# Shaping a nanobody against a cytotoxin

The target is a cytotoxin from unclassified Candidatus Omnitrophota, or possibly one domain of it. The site combines a strand near its amino terminus with neighboring helices, offering both hydrophobic and charged side chains.

Target sequence: MIKRIILADPLKKKLKDKKALPQQVKEKFCWCIERLFENDNRPSLRNKKIQGTENYWEFSITMNYRCVYRKDQDTAFILEIGKHEDVF

Starting nanobody: QVQLVESGGRLVQTGGSLRLSCAASGDISSLDMLGWFRQAPGKEREFVAAIFEILDITYYADSVAGRFTISRDNAKNTVALQMNSLKPEDTAIYYCAADNVLTLSDEYRYWGQGTQVTVSS

Predicted starting complex, target first:
């Protein structure tokens, strides 16, 4: 169960920037954060461990955006919010 | 270093209203959460309300939702708690708290000294 959430500094800047993320994504992100505090894994959160990593996890914010975080005991370190289908 | 100073606690009648204020100073630019906790005699300290600074989103304990409002003051370094429809059960020492970590637990890093709120019948 997650009791504490730490946002990486680049993510904080991205959240403060009015143009970096759609407002719908920011609002849904807050909903997802509340679910992390209240509940275990819900299917709609799509919370899953990233294969081949030490403790990196991801959940879907929307159909197009996901959140990547590292979990250590009861703490989640939120690293990134980005598109599922980024291209070079 | 962050310093928090509460004010506004006093005796009020049941059904009355009260506004608490918390002034923050020091290295406050790194804070992510600002909020209020309370502790009644013989009980554990409990969460009341908080603001997540980056998105300006508020959280409330179920026991106070709809009656209390947390807000930023015009001074921007001040957070307030407007308490309406007060009940004797709201009697407690109210603490301002802040952290650079998002949590609804009482494991905040910075705490004020507390201000006493007493609600009489």
């Amino acid at each position: 169960m997650i009791k504490r959430i730490i946002l990486a500094d680049p993510l904080k800047k991205k959240l403060k920037d009015k143009k970096a993320l759609p407002q719908q994504v920011k609002e849904k992100f807050c909903w997802c954060i509340e679910r992390l505090f209240e509940n275990d894994n819900r299917p709609s959160l799509r919370n899953k461990k990233i294969q081949g990593t030490e403790n990196y996890w991801e959940f879907s914010i929307t159909m197009n955006y996901r959140c990547v975080y590292r979990k250590d005991q009861d703490t989640a370190f939120i690293l990134e919010i980005g598109k599922h289908e980024d291209v070079f | 270093q962050v310093q928090l100073v509460e004010s506004g606690g006093r005796l009020v009648q049941t059904g009355g209203s009260l506004r608490l204020s918390c002034a923050a100073s020091g290295d406050i630019s790194s804070l992510d959460m600002l909020g209020w906790f309370r502790q009644a005699p013989g009980k554990e300290r409990e969460f009341v309300a908080a603001i997540f600074e980056i998105l300006d989103i508020t959280y409330y304990a179920d026991s106070v939702a709809g009656r209390f409002t947390i807000s930023r003051d015009n001074a921007k370094n001040t957070v307030a708690l407007q308490m309406n429809s007060l009940k004797p059960e709201d009697t407690a020492i109210y603490y301002c708290a802040a952290d650079n970590v998002l949590t609804l637990s009482d494991e905040y890093r910075y705490w004020g000294q507390g201000t006493q709120v007493t609600v009489s019948s």

All structures and binding effects described here are computed, and only experiments could confirm them. Each variant is compared with its parent, the best design so far. Target residues are labelled as such; all others belong to the nanobody, whose binding loops are CDR1, CDR2 and CDR3.

## Variant 1

Q: In CDR2, Ile54 touches target Lys12, Leu15 and Lys16, and Leu55 touches target Lys26 and Cys30. In CDR3, Leu102 lies against target Ile5 and Leu7, and Glu107 pairs with target Arg4. What follows from changing isoleucine 54 to valine, leucine 55 to lysine, leucine 102 to isoleucine and glutamate 107 to glutamine?

A: Predicted binding is greatly reduced, and the parent stays. The model finds no reliable placement for the nanobody, so no single replacement can be blamed.

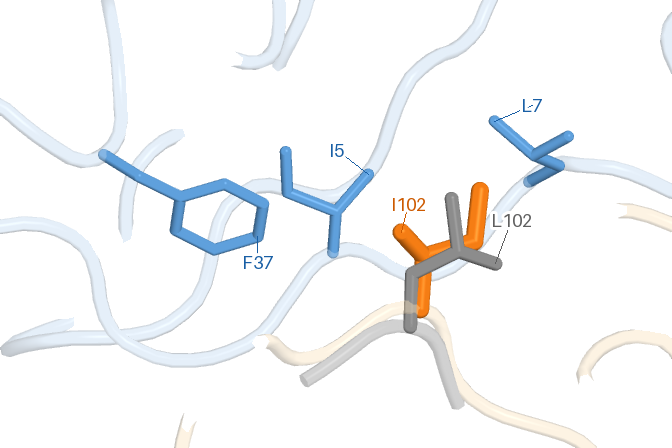
Leucine 102 to isoleucine, with the old side chain gray, the new one orange, and target Ile5, Leu7 and Phe37 blue. Here and below, any dashes link polar atoms that lie close in one sampled model; the text goes by what most predictions agree on, which may be fewer bonds.

## Variant 2

Q: Val101 in CDR3 rests on target Arg4 and Ile6. How does valine 101 to aspartate fare?

A: It outperforms the parent in silico and is carried forward. Aspartate keeps both contacts and adds a salt bridge to target Arg4, the likely source of the gain. Asp99 also pairs with that arginine, while Phe52 reaches target Cys30 and Leu104 reaches target Phe37.

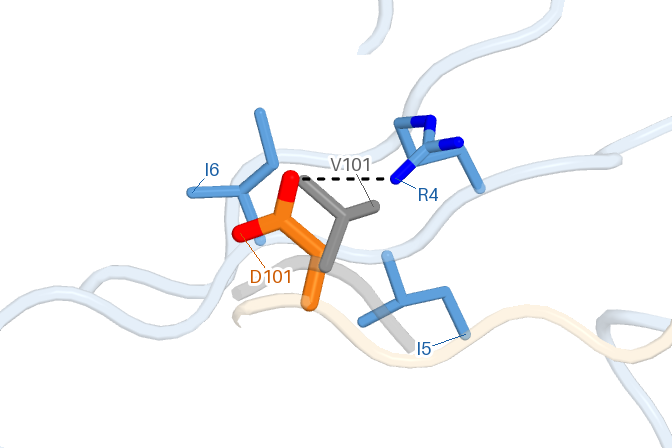
Valine 101 to aspartate, beside target Arg4, Ile5 and Ile6.

## Variant 3

Q: Leu31 in CDR1 has no stable contact, Phe52 in CDR2 touches target Leu7 and Cys30, Leu102 lines the strand, and Thr103 hydrogen-bonds to the backbone of target Lys3. What if we change leucine 31 to isoleucine, phenylalanine 52 to aspartate, leucine 102 to isoleucine and threonine 103 to leucine?

A: The calculation disfavors the set, which is dropped. Asp52 loses hold of the target, and Leu103 lacks the hydroxyl for the hydrogen bond. These losses may outweigh new hydrophobic contacts, including Ile102 with target Phe37.

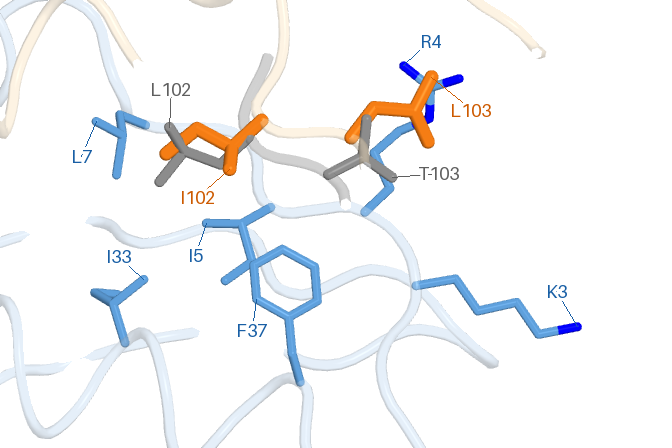
Leucine 102 to isoleucine and threonine 103 to leucine, near target Lys3, Arg4, Ile5 and Phe37.

## Variant 4

Q: Leu102 shares a backbone hydrogen bond with target Ile5 and nestles against target Ile5 and Leu7. What does leucine 102 to isoleucine do alone?

A: Predicted binding is essentially unchanged, so the parent remains. Isoleucine preserves those interactions and adds target Phe37, suggesting that either hydrophobic shape fits.

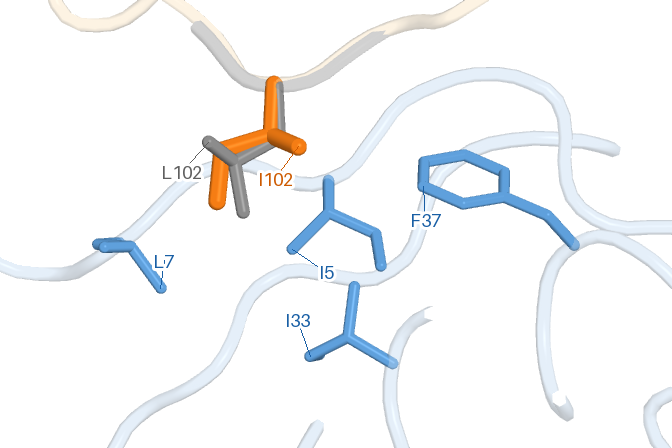
Leucine 102 to isoleucine, among target Ile5, Leu7, Ile33 and Phe37.

## Variant 5

Q: Leu102 pairs with the target strand, and Leu104 leans on target Phe37. What about leucine 102 to proline with leucine 104 to isoleucine?

A: The pair underperforms badly in silico and is discarded. No dependable pose emerges. Proline lacks a backbone amide hydrogen and may disrupt strand pairing, although its effect is not isolated.

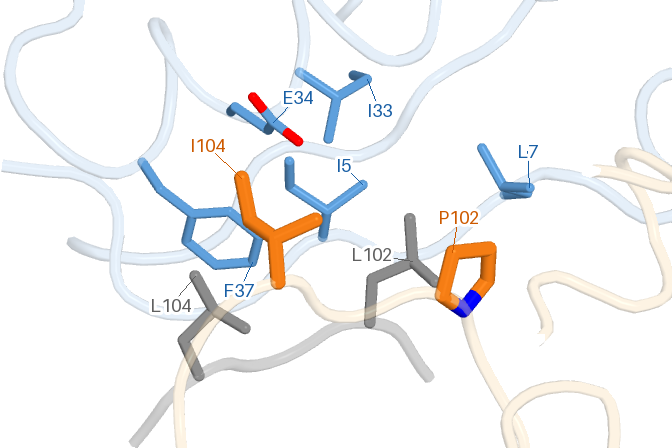
Leucine 102 to proline and leucine 104 to isoleucine, near target Ile5, Leu7 and Phe37.

## Variant 6

Q: Ile54 sits against a helix, at target Lys12, Leu15 and Lys16. What comes of isoleucine 54 to methionine?

A: It is predicted to weaken binding, and isoleucine stays. Methionine touches the same residues, so the contacts do not explain the loss. Its more flexible chain may cost more to hold in place.

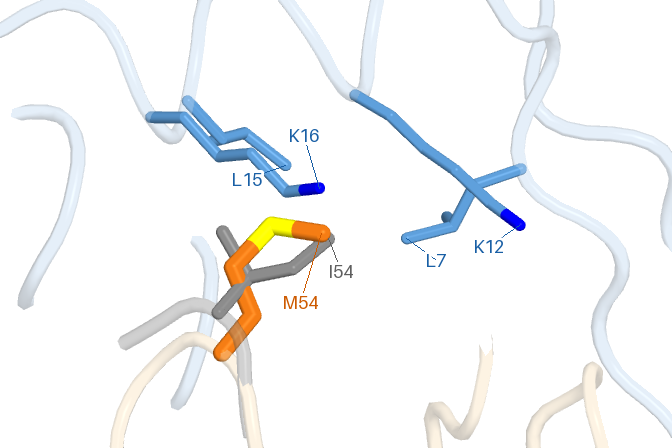
Isoleucine 54 to methionine, beside target Lys12, Leu15 and Lys16.

## Variant 7

Q: Leu102 touches target Ile5 and Leu7, while Glu107 now hydrogen-bonds through its backbone to target Arg4. What happens with leucine 102 to isoleucine plus glutamate 107 to threonine?

A: Predicted binding is improved, and both replacements enter the parent. Ile102 adds target Phe37, and Thr107 supplements the backbone bond with a side-chain hydrogen bond to target Arg4. Since Ile102 alone is neutral, threonine probably drives the gain, though the two may cooperate.

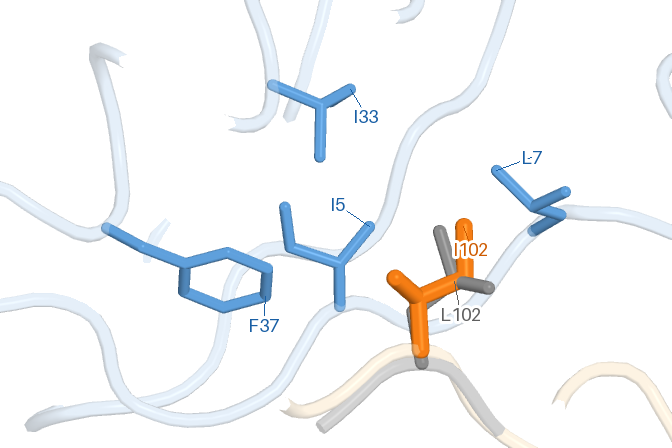
Leucine 102 to isoleucine, with target Ile5, Leu7, Ile33 and Phe37.

## Variant 8

Q: Thr107 holds target Arg4 through both backbone and side chain. How does threonine 107 to glycine compare?

A: It underperforms in silico, so threonine is kept. Only the backbone bond survives, suggesting that the hydroxyl matters, though glycine may also loosen the loop.

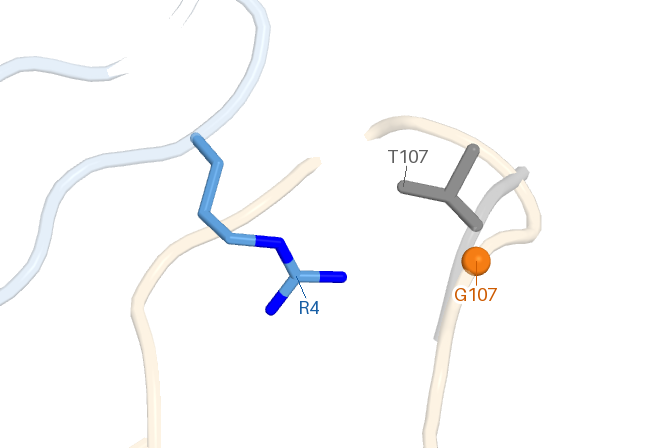
Threonine 107 to glycine, beside target Arg4.

## Variant 9

Q: Asn100 in CDR3 grazes target Lys12, and Ile102 fits against target Ile5, Leu7 and Phe37. What results from asparagine 100 to aspartate and isoleucine 102 to serine?

A: The calculation strongly disfavors them, and neither is kept. The nanobody cannot be placed with confidence. Small, polar serine plausibly suits the hydrophobic patch poorly, but Asp100 could contribute too.

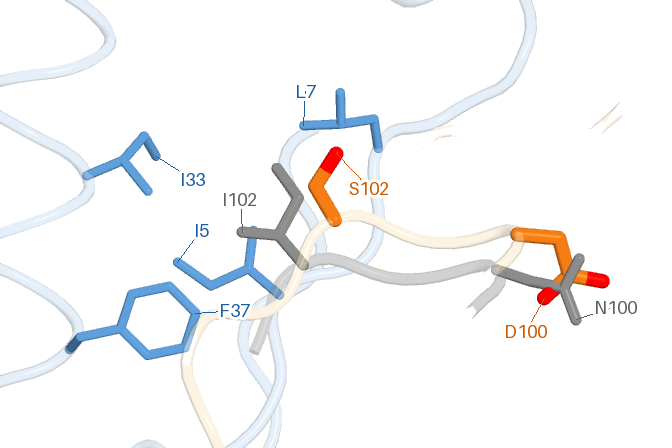
Isoleucine 102 to serine and asparagine 100 to aspartate, with target Ile5, Leu7 and Phe37.

## Variant 10

Q: Leu55 contacts target Lys26 and Cys30, and Asp99 in CDR3 forms a salt bridge with target Arg4. What if we change leucine 55 to aspartate and aspartate 99 to glutamate?

A: Predicted binding is sharply reduced, and the parent stands. Glu99 keeps the bridge, but Asp55 lies near the negative charge of target Glu27. Repulsion may displace CDR2, since Phe52 loses target Leu7 and Ile54 loses target Lys12 and Lys16. Neither replacement is tested alone.

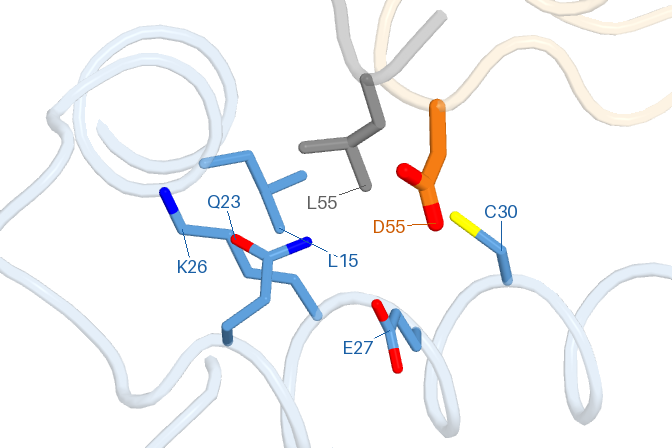
Leucine 55 to aspartate, near target Lys26, Glu27 and Cys30.

## Variant 11

Q: Asp32 in CDR1 forms a salt bridge with target Lys12, while Thr103 bonds to the backbone of target Lys3. How do aspartate 32 to alanine and threonine 103 to tryptophan fare?

A: They are predicted to weaken binding greatly and are set aside. The model yields no trustworthy complex. Losing the charge, swapping a small hydroxyl-bearing side chain for a bulky ring, or both could be responsible.

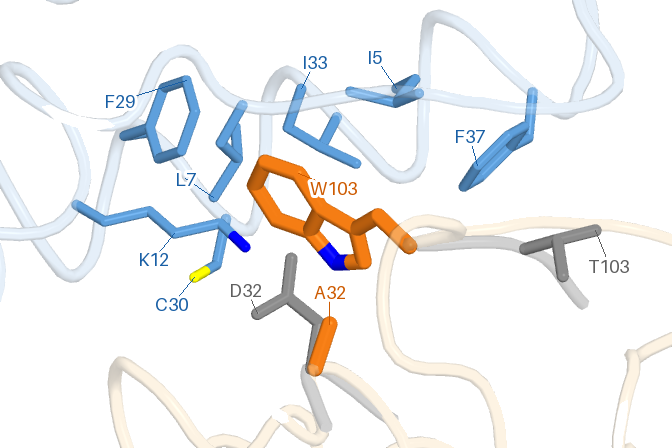
Threonine 103 to tryptophan and aspartate 32 to alanine, overlaid on the parent's pose, with target Ile5, Lys12 and Phe37.

## Variant 12

Q: Asp101 touches target Ile6 and pairs with target Arg4. What does aspartate 101 to arginine do?

A: It underperforms by a wide margin in silico, and aspartate stays. Arg101 touches the same residues but puts a positive charge beside target Arg4, which loses its bonds to Asp99 and Thr107. Valine, aspartate and arginine together suggest that charge governs this position.

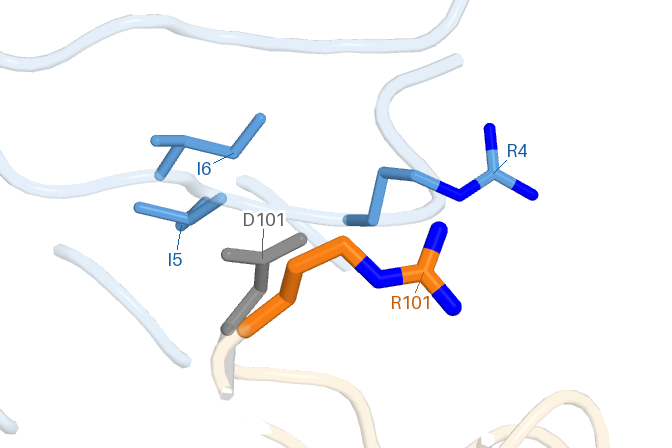
Aspartate 101 to arginine, beside target Arg4, Ile5 and Ile6.

## Variant 13

Q: Phe52 rests against target Leu7. What is the effect of phenylalanine 52 to histidine?

A: The calculation favors it, making this the new parent. His52 only brushes target Leu7, but Leu55 now reaches that residue and Ile57 reaches target Glu34. The smaller ring may let its neighbors settle closer.

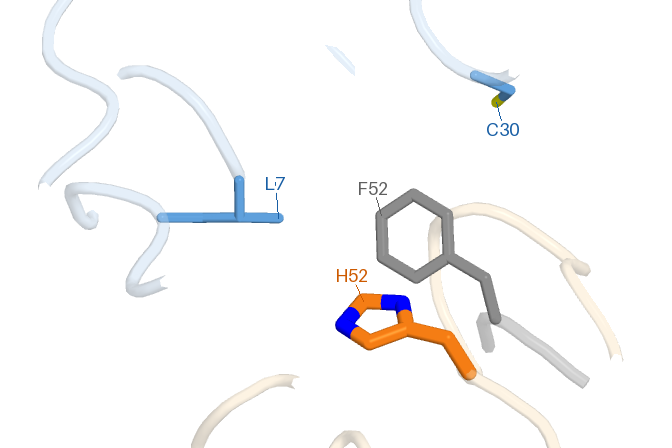
Phenylalanine 52 to histidine, near target Leu7 and Cys30.

## Variant 14

Q: Ser29 in CDR1 and Thr58 in CDR2 lack stable contacts, Ile57 touches target Cys30 and Glu34, and Ser105 in CDR3 skims target Lys3. What follows from serine 29 to glutamine, isoleucine 57 to serine, threonine 58 to serine and serine 105 to isoleucine?

A: Together they are predicted to strengthen binding, and all are carried forward. Ile105 lies against target Lys3, Ser57 keeps only target Cys30, Ser58 grazes target Glu34, and Gln29 stays unengaged. Tyr59 gains target Glu34, and Ile102 regains target Leu7. Better packing may explain the result, but the credit cannot be divided.

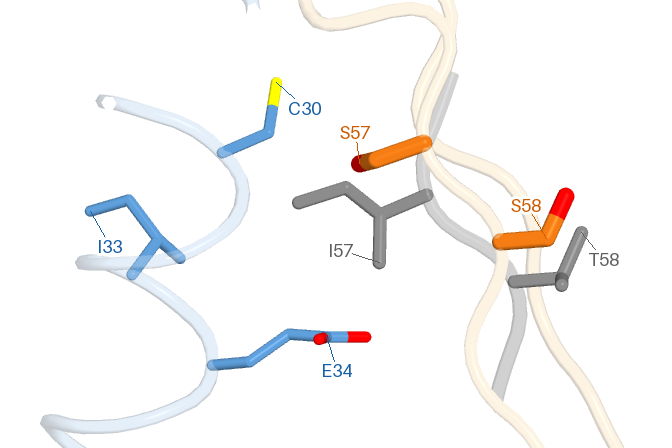
Isoleucine 57 to serine and threonine 58 to serine, near target Cys30, Ile33 and Glu34.

## Variant 15

Q: Thr103 touches target Arg4 and hydrogen-bonds to the backbone of target Lys3. What about threonine 103 to valine?

A: Predicted binding is greatly reduced, so threonine remains. Valine has a similar shape and still touches target Arg4, which points to the missing hydroxyl and its bond. Among other losses, Ile105 leaves target Lys3 and the Thr107 side chain releases target Arg4, which now has the like-charged Arg109 nearby.

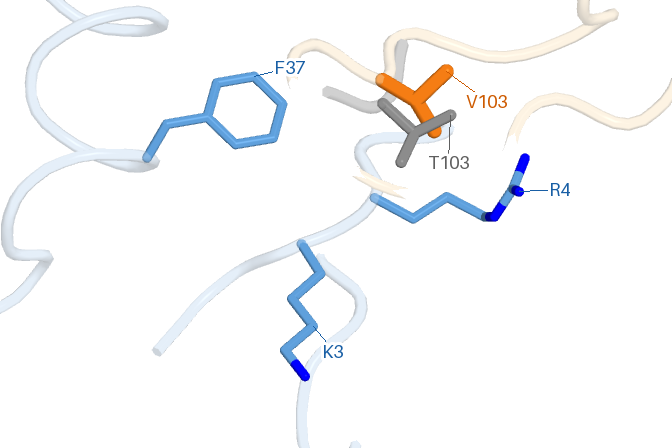
Threonine 103 to valine, with target Lys3, Arg4 and Phe37.

## Variant 16

Q: Ser58 makes glancing contact with target Glu34. What does the reversal, serine 58 to threonine, bring?

A: The calculation shows no clear preference, and serine stays. Threonine is equally peripheral, which probably explains the tolerance, even though Leu55 loses target Leu7.

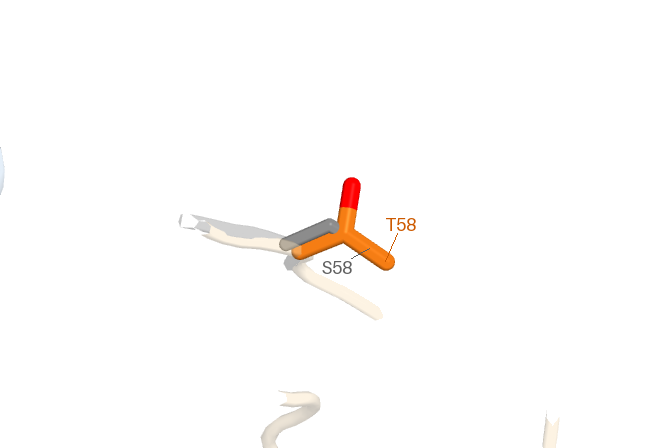
Serine 58 to threonine, with no target residue close enough to draw.

## Variant 17

Q: Ser57 sits against target Cys30. How does serine 57 to leucine fare?

A: It is strongly disfavored by the calculation and is not kept. Leucine adds contact with target Glu34 while Tyr59 loses it, so the larger side chain may crowd out a more useful neighbor.

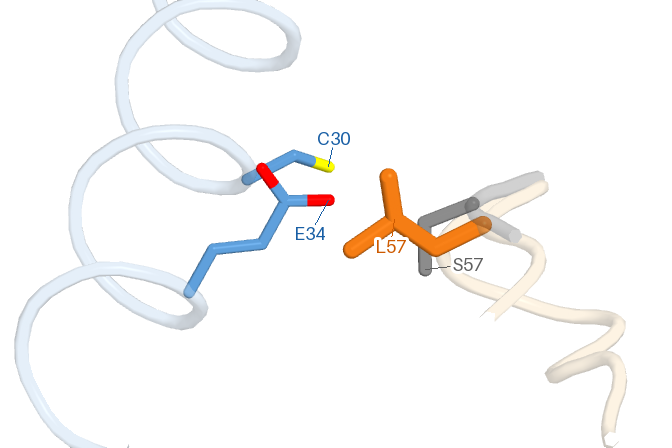
Serine 57 to leucine, beside target Cys30 and Glu34.

## What this target wants

The best design is variant 14, which far outperforms the start in silico and has a confidently predicted interface.

Its sequence: QVQLVESGGRLVQTGGSLRLSCAASGDIQSLDMLGWFRQAPGKEREFVAAIHEILDSSYYADSVAGRFTISRDNAKNTVALQMNSLKPEDTAIYYCAADNDITLIDTYRYWGQGTQVTVSS

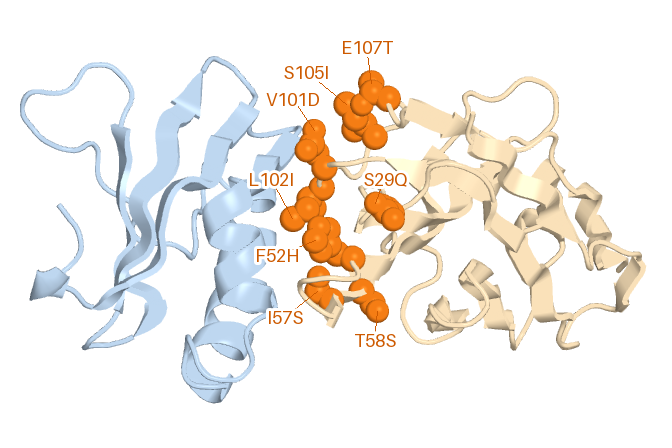
The whole final complex, with the target pale blue, the nanobody pale orange and side chains that differ from the start as orange spheres.

The predictions favor a CDR3 that follows the target strand and surrounds target Arg4 with acidic and hydrogen-bonding partners: Asp99, Asp101 and Thr107. They favor leucine or isoleucine at 102, backbone-paired with target Ile5, and threonine at 103, whose hydroxyl reaches the backbone of target Lys3. Leu104 and Ile105 add packing against target Phe37 and Lys3, respectively.

Along the helices, the favored design pairs Asp32 with target Lys12 and places hydrophobic Ile54 and Leu55 against the surface. Histidine is preferred to phenylalanine at 52, and a small residue at 57 appears to leave room for Tyr59.

The predictions argue against positive charge at 101, losing the hydroxyl at 103 or 107, methionine at 54 and leucine at 57. Proline or serine at 102, charge at 55 and removal of Asp32 also look risky, though each appears only alongside other replacements.